Stepwise Redesign of a Nanobody Against a Barnase Inhibitor

The target is a barnase inhibitor from an unclassified Pseudanabaena, and the binder is a nanobody; residues are numbered sequentially along each chain.

Target sequence: MAKHITQLLPVKPLADQNTKIFYLDGREIQDKQSFLQKVAEVMQFPDYFGYNWDAFEECITDLDWCPAAQYILIYDYPEAFSTAEPEEWMIAYDILRLAVEYWQSTDTPLGVLLFGETLTDRTL

Starting binder sequence: EVKLVESGGGLVQPGGSLRLSCAASGSVEYLRSMGWYRQTPGKQRDLVADIGRYGGANYGDSVKGRFTISRDNTKNTVYLQMNSLKPEDTAVYYCYGRDHGRDAYWGQGTQVTVSS

Folding the sequences together gives this model.
């Protein structure tokens, strides 16, 4: 089956500059705990990361330990999470959407690409 | 800009309870944490409790186990349930909010007096 691509991108196009790309393999991510552990590893969150949704929101809107001209998070197989724990998935998705929105008003935009078979649409 | 409006203060006997409310309006979608500080005359404001958008709560040591903070995101309102009140809880209680930036927002303060 072909994958669906859902893009959480800033309203202005991403620049042709130094880009930090994070790849999150979602095949083993089925809950809040595993998502927070894996995303912290991939995005190199600092040791003070508290492994809760409020901490995730703070870290993904900070990124000062990973300076770049722009950021792209690729989240592959997100349906493992979204089907296993849909309520927690909605929180993760909402934080990702708000982070994209936050960064689009700065000089260092963040884009998020979700690569899944079937995803619930989310409007930014 | 965020506007904070407090209610619920008053006079109560030791051992009693009060519930404070603080409603936020304006640019509330960017408001990350909300909470309460209190101040007695001649002292600095001390953290009572705060709570993040997704429920992570912190409490000052002197109120742990007696006070409970909660947040209703659909009403953009934070609540402080204060049980087993003591005379040393007497203070002006200020609602507090912080957005992603460094901007902090404060309510007008509400007096809580615990006295026989």
């Amino acid at each position: 089956m072909a994958k669906h691509i859902t893009q959480l991108l800033p309203v202005k196009p991403l620049a042709d500059q130094n880009t930090k790309i994070f790849y999150l393999d979602g095949r083993e991510i089925q809950d809040k705990q595993s998502f927070l552990q894996k995303v912290a590893e991939v995005m190199q969150f600092p040791d003070y990361f508290g492994y809760n949704w409020d901490a995730f929101e703070e870290c993904i809107t900070d990124l000062d330990w990973c300076p770049a001209a722009q950021y792209i998070l690729i989240y592959d197989y997100p349906e493992a999470f979204s089907t296993a724990e849909p309520e927690e998935w909605m929180i993760a998705y909402d934080i990702l959407r708000l982070a994209v929105e936050y960064w689009q008003s700065t000089d260092t935009p963040l884009g998020v690409l979700l690569f899944g078979e079937t995803l619930t649409d989310r409007t930014l | 800009e965020v506007k904070l409006v407090e209610s619920g203060g008053g006079l109560v006997q030791p051992g009693g309870s009060l519930r404070l409310s603080c409603a936020a309006s304006g640019s509330v979608e960017y408001l990350r944490s909300m909470g309460w500080y209190r101040q007695t005359p001649g002292k600095q404001r001390d953290l009572v409790a705060d709570i993040g958008r997704y429920g992570g709560a912190n409490y000052g040591d002197s109120v742990k186990g007696r006070f409970t903070i909660s947040r209703d995101n659909t009403k953009n309102t934070v609540y402080l349930q204060m049980n087993s009140l003591k005379p040393e809880d007497t203070a002006v209680y200020y609602c507090y909010g912080r957005d992603h930036g460094r901007d902090a927002y404060w309510g007008q303060g509400t007096q809580v007096t615990v006295s026989s």

Everything reported here is computed rather than measured: a model predicted the structures, and an interface score taken from those predictions, not an assay, decided whether each change counted as better, worse or neutral, so whether any of these designs really binds is unknown.

The first step made two substitutions in the binder, Y30F in CDR1 and G52R in CDR2 (the CDRs are the loops with which a nanobody usually meets its target). The double variant was inferior by the score, so the starting design was kept. Before the change, the binder's Y30 made only slight contact with the target's E101, and G52 made equally slight contact with the target's D54. Afterwards the model no longer settled on a reliable arrangement, so no new contacts can be read. Arginine is far larger than glycine, and crowding at position 52 is a possible cause, but the two substitutions were not separated.

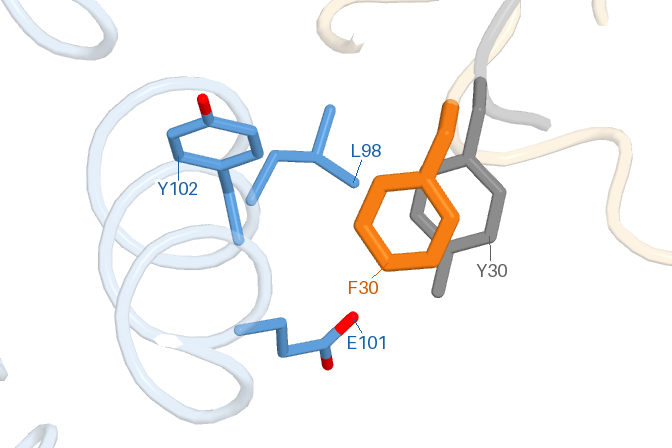
Close-up of the binder substitution Y30F near target residues L98, E101 and Y102, with the old side chain in gray, the new one in orange and the target's residues in blue. Throughout, dashed lines are the polar contacts of just the one model drawn; some don't hold up in repeat predictions, and the text doesn't count them.

The second step tested E29L, also in CDR1, on the starting design. It ranked about level with its parent and was not carried forward. Neither the glutamate nor the leucine held a steady contact with the target. The swap removed a negative charge and added a nonpolar side chain, yet with nothing on the target engaged by either residue, a neutral prediction is unsurprising.

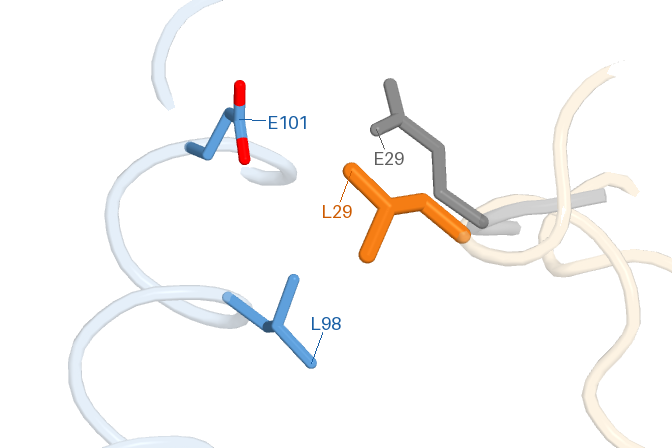
Close-up of the binder substitution E29L, with target residues L98 and E101 drawn.

The third step combined Y30L in CDR1, G52S in CDR2 and H100R in CDR3. The triple variant underperformed in silico, and the starting design remained the best design so far. In that design H100 packed against the target's Y102, while Y30 and G52 only grazed E101 and D54. None of these contacts could be traced in the variant, whose predicted placement was unreliable. Replacing H100 with a longer, charged arginine may have cost the packing on the aromatic Y102, but with three changes made together the blame cannot be assigned.

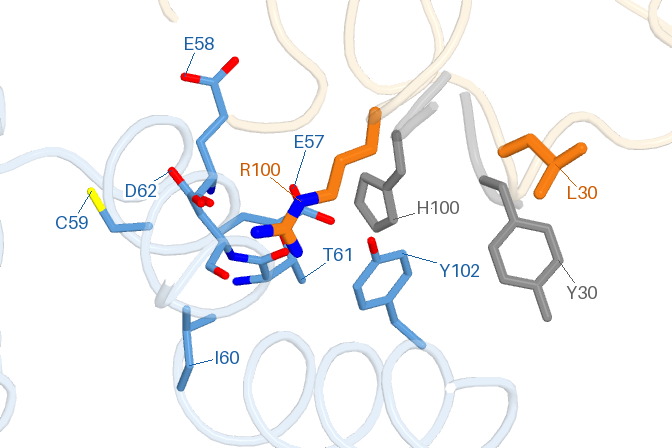
Close-up of the binder substitutions H100R and Y30L, with the variant laid onto the earlier design's pose and target residues including E57, E58, T61, D62 and Y102 drawn.

The fourth step changed the same CDR3 residue alone, H100Y. By the score it was neither superior nor inferior in any meaningful way, and the starting design was retained. The contacts, however, did change. Y100 kept the packing on the target's Y102 and added both packing and a hydrogen bond to E57, while the binder's R32 newly packed against E58. Tyrosine is larger than histidine and carries a hydroxyl, which fits the extra contacts. Why they brought no predicted gain, the contacts do not explain.

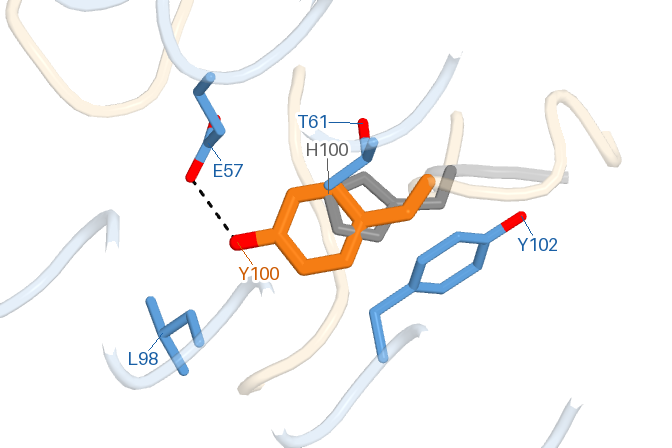
Close-up of the binder substitution H100Y, with target residues E57, T61, L98 and Y102 drawn.

The fifth step made three substitutions: R32N in CDR1, and Y54F and G56K in CDR2. Together they were predicted to weaken binding, and the starting design stood. There, R32 packed on the target's E57, Y54 packed on W53, D54, I91 and I95, and the backbones of Y54 and G56 each hydrogen-bonded to D54. The variant gave no dependable pose in which to look for these contacts. Asparagine lacks arginine's positive charge, a plausible loss beside the acidic E57, but the effect of each change remains unknown.

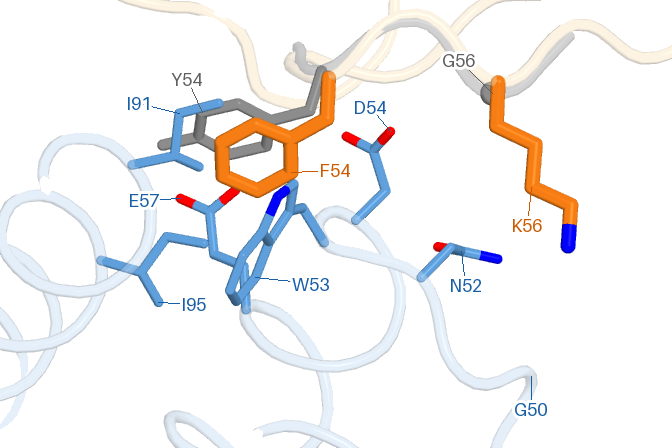
Close-up of the binder substitutions Y54F and G56K, with the variant laid onto the earlier design's pose and target residues including N52, W53, D54, I91 and I95 drawn.

The sixth step tested G52K in CDR2 by itself. It ranked lower than the starting design, which therefore remained in place. G52 had touched the target's D54 only lightly, and with lysine there the predicted interface lost its definition. A positive charge near an aspartate might seem welcome, but the result suggests that this position has little room for a long side chain. Because nothing else was altered, this drop belongs to position 52.

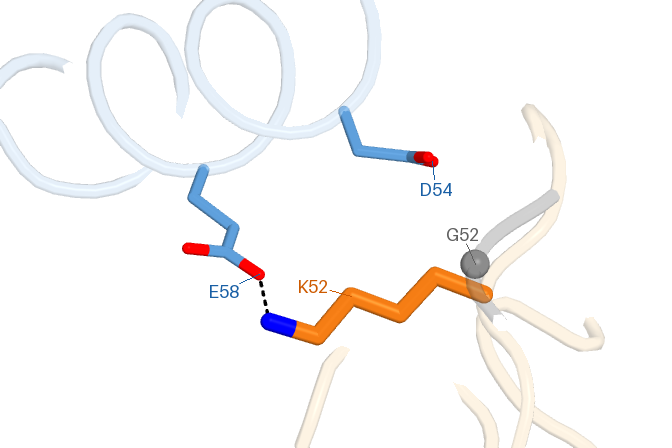
Close-up of the binder substitution G52K, with target residues D54 and E58 drawn.

The seventh step paired Y30L in CDR1 with Y54R in CDR2. The pair was expected to reduce affinity, and the starting design was kept. Y54 had been the more heavily engaged of the two, packing on the target's W53, D54, I91 and I95, whereas Y30 only brushed E101. The variant could not be placed with confidence. Arginine brings a charge to a patch that includes a tryptophan and two isoleucines, which may suit it poorly, though Y30L could also have contributed.

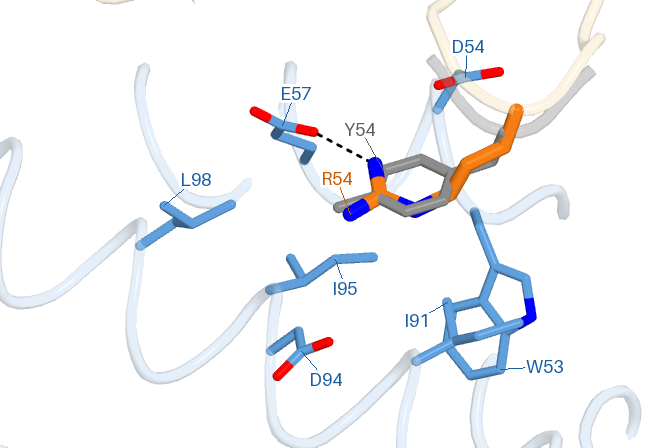
Close-up of the binder substitution Y54R, with target residues including W53, D54, I91 and I95 drawn.

The eighth step isolated position 54 with Y54L. It too was inferior by the score, and the starting design remained the best design so far. Leucine is nonpolar, like much of the surface that Y54 covered, yet the model again failed to find a trustworthy pose. Hydrophobic character alone therefore seems not to be enough here. The likely loss is the tyrosine's broad aromatic ring, its hydroxyl, or both; this substitution removes the two together.

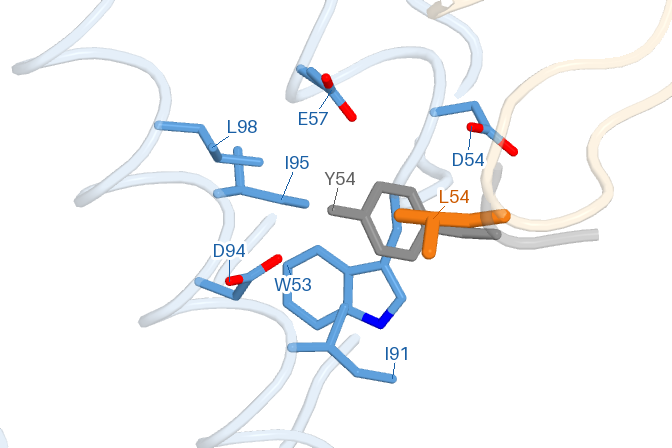
Close-up of the binder substitution Y54L, with target residues including W53, D54, I91 and I95 drawn.

The ninth step changed G101S in CDR3. The variant outperformed its parent in silico and became the best design so far. Neither G101 nor S101 held a steady contact with the target. What changed was next door: the binder's R102 now formed a salt bridge with the target's E58. Serine is less flexible than glycine, so it may have steadied the loop and helped its neighbor, but that is an inference, not something the contacts show.

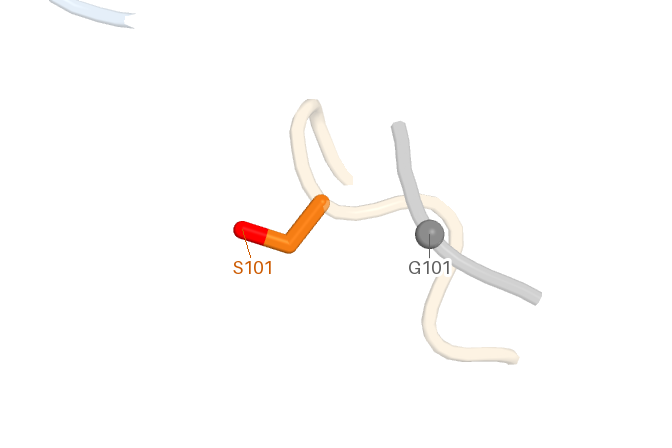
Close-up of the binder substitution G101S, where no target residue lies close enough to be drawn.

The tenth step returned to position 100, now with H100L on top of S101. It ranked higher, and the design carrying both L100 and S101 was taken forward. H100 had packed on the target's Y102; L100 packed on both Y102 and E57. A nonpolar side chain suits the face of an aromatic ring, a reasonable explanation for the predicted gain. It is a partial one, since the neutral H100Y had touched the same two residues in the earlier background.

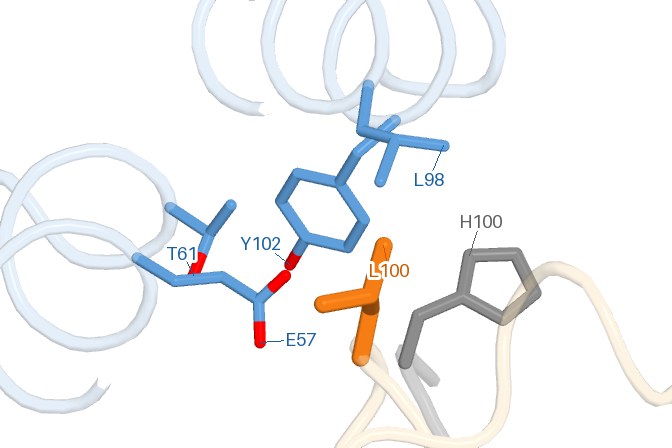
Close-up of the binder substitution H100L, with target residues E57, T61, L98 and Y102 drawn.

The eleventh step made two CDR1 substitutions, Y30F and R32N. The result was far inferior by the score, and the L100, S101 design was kept. In that design Y30 hydrogen-bonded to the target's E101, while R32 packed on E57 and formed a salt bridge with E58. In the variant F30 had no steady contact, N32 only skimmed D94 and L98, and the whole binder sat differently on the target. Losing the positive charge at position 32, beside two glutamates, is a likely contributor, but the pair was not separated.

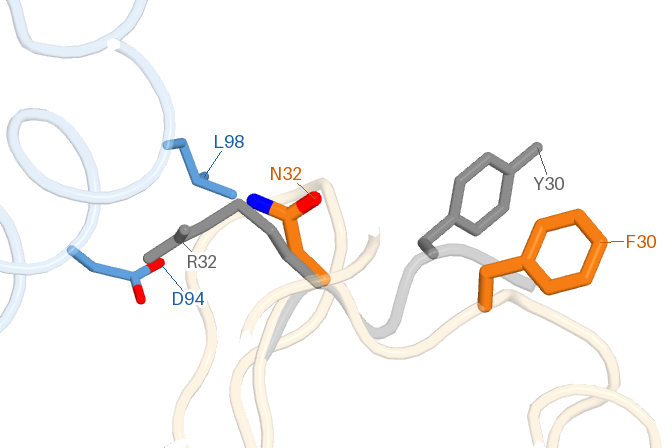
Close-up of the binder substitutions R32N and Y30F, with the old binder laid onto the new pose and target residues D94 and L98 drawn.

The twelfth step combined R32K in CDR1, G56S in CDR2 and R102G in CDR3. The score barely distinguished it from its parent, which remained the best design so far. K32 kept the salt bridge with the target's E58 but not the packing on E57. S56 kept its backbone hydrogen bond to D54 and added side-chain hydrogen bonds to N52 and D54. G102, having no side chain, lost R102's salt bridge with E58 and its hydrogen bonds to T61 and to the backbone of E58 and T61. The gains and losses may have offset one another.

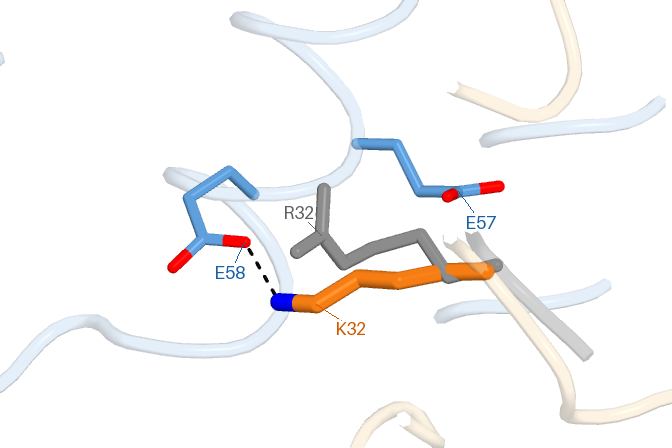
Close-up of the binder substitution R32K, with target residues E57 and E58 drawn.

The thirteenth step tested R102F alone. It ranked far lower, and the previous design stayed. F102 made only faint contact with the target's T61 and Y102 in place of R102's salt bridge and hydrogen bonds. Elsewhere, R32 lost its salt bridge with E58 and L100 its packing on E57. Loss of charge is a natural suspect, but G102 had also lacked it without a net drop, albeit in different company, so the bulk of the phenylalanine may matter as well.

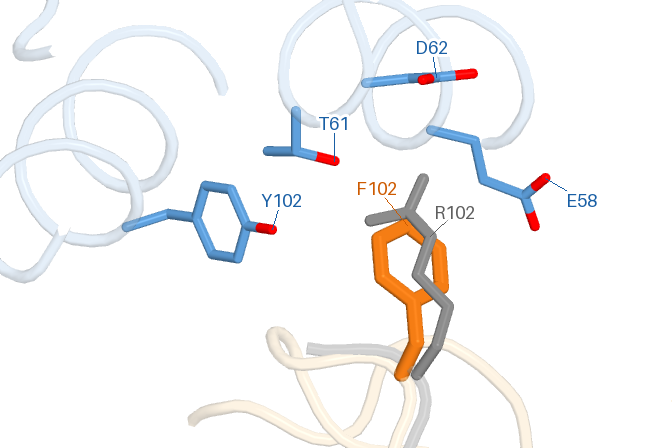
Close-up of the binder substitution R102F, with target residues E58, T61, D62 and Y102 drawn.

The fourteenth step joined Y30F, G56S and R102K. This combination was predicted to strengthen binding and became the best design so far. F30 gave up the hydrogen bond to the target's E101 but packed on L98, E101 and Y102. S56 again added hydrogen bonds to N52 and D54, and K102 formed a salt bridge with D62 instead of E58. L100 gained packing on T61, while R32 lost its packing on E57. Lysine keeps the positive charge that this acidic stretch can pair with, but the gain belongs to the trio and cannot be divided.

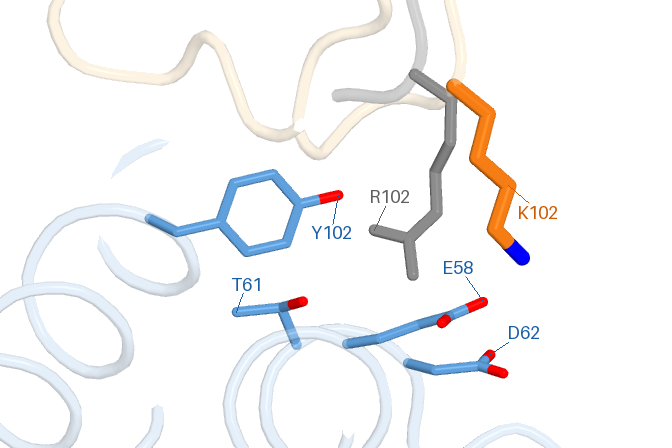
Close-up of the binder substitution R102K, with target residues E58, T61, D62 and Y102 drawn.

The fifteenth step placed G52V and R53Y side by side in CDR2. The variant underperformed by a wide margin, and the F30, S56, K102 design was retained. R53 had formed a salt bridge with the target's E57 and a backbone hydrogen bond to D54, while G52 hardly met D54. No reliable pose emerged. Tyrosine cannot replace the salt bridge, and valine adds bulk where glycine had none; either could be responsible.

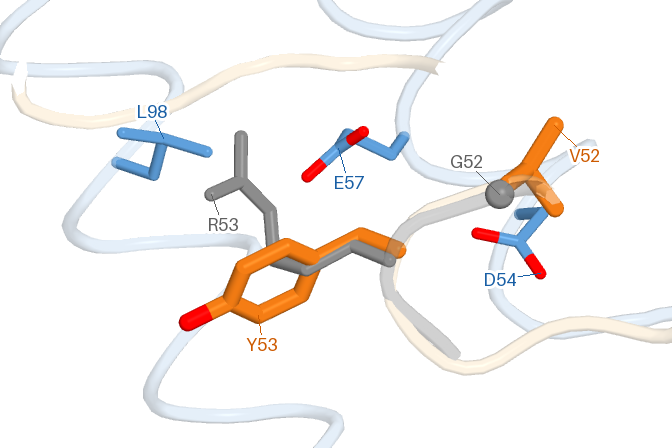
Close-up of the binder substitutions R53Y and G52V, with the variant laid onto the earlier design's pose and target residues D54, E57 and L98 drawn.

The sixteenth step repeated E29L, this time on the improved background. Again the ranking was essentially unchanged, and the substitution was not kept. E29 had made marginal contact with the target's L98, whereas L29 packed on it, as expected of two nonpolar side chains. That added contact evidently counted for little in the prediction.

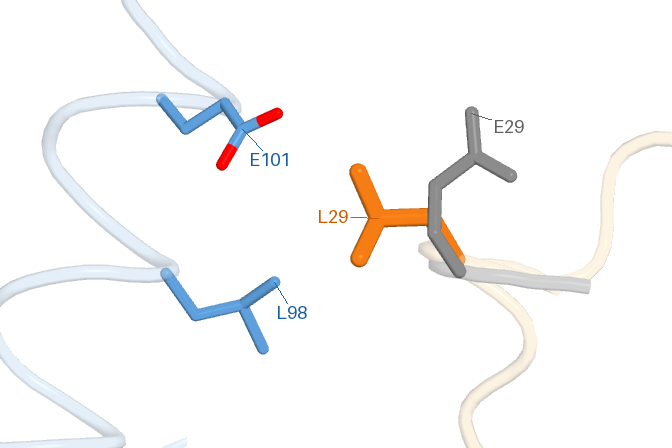
Close-up of the binder substitution E29L, with target residues L98 and E101 drawn.

The seventeenth step combined F30L in CDR1 with S56T in CDR2. The outcome was a near tie, so F30 and S56 stayed. L30 lost the phenylalanine's packing on the target's L98, E101 and Y102, and L100 no longer packed on T61. T56, which like serine carries a hydroxyl, kept the hydrogen bonds to N52 and D54 and also packed on N52. A small benefit at one position may have hidden a cost at the other, but the pair cannot tell.

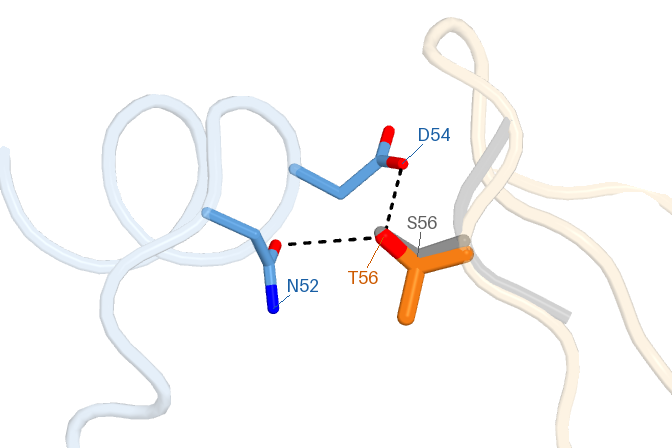
Close-up of the binder substitution S56T, with target residues N52 and D54 drawn.

The eighteenth step brought together E29L and R53Y. The pair was superior by the score and was carried forward. Y53 lost the salt bridge with the target's E57 but kept the backbone hydrogen bond to D54. R32 moved from E58 to E57, packing on it and forming a salt bridge, which may compensate for the lost charge at position 53. L100 exchanged E57 for E101, F30 no longer packed on Y102, and L29 touched nothing steadily. Since E29L alone was neutral on this same background, R53Y probably matters to the gain, alone or in combination.

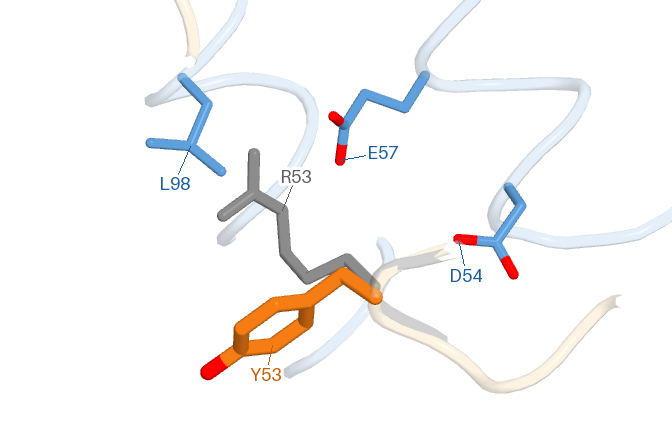
Close-up of the binder substitution R53Y, with target residues D54, E57 and L98 drawn.

That last variant is the overall best, predicted to be far superior to the starting design. It carries E29L, Y30F, R53Y, G56S, H100L, G101S and R102K.

Final binder sequence: EVKLVESGGGLVQPGGSLRLSCAASGSVLFLRSMGWYRQTPGKQRDLVADIGYYGSANYGDSVKGRFTISRDNTKNTVYLQMNSLKPEDTAVYYCYGRDLSKDAYWGQGTQVTVSS

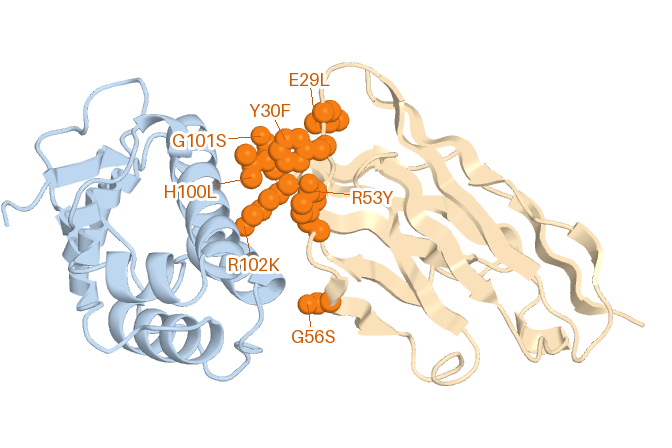
The whole final complex, with the target in pale blue, the binder in pale orange and the side chains that differ from the start shown as orange spheres.

Taken together, the predictions favor a binder whose CDR2 sits over the target's W53, D54, I91 and I95. Y54 is central there: leucine alone ranked lower, and phenylalanine and arginine appeared only in combinations that did too. Position 52 is best left as glycine, since lysine alone was unfavorable and arginine, serine and valine all featured in losing combinations. At position 56 a small hydroxyl side chain, serine or threonine, can reach N52 and D54, though its own effect was never isolated. Position 53 tolerates tyrosine when G52 is intact, because the bond to D54 comes from the backbone.

The target's acidic residues, E57, E58 and D62, call for positive charge nearby. Arginine at position 32 is the safest choice; lysine was acceptable in company, and asparagine appeared only in losing combinations. At position 102, lysine featured in a winning combination, while phenylalanine is to be avoided. Near Y102, position 100 favors leucine over histidine, with tyrosine neutral and arginine doubtful. Serine at 101 helped without touching the target. Position 30 is less settled: phenylalanine suits the final design, but it was never tested alone. Position 29 matters little by itself.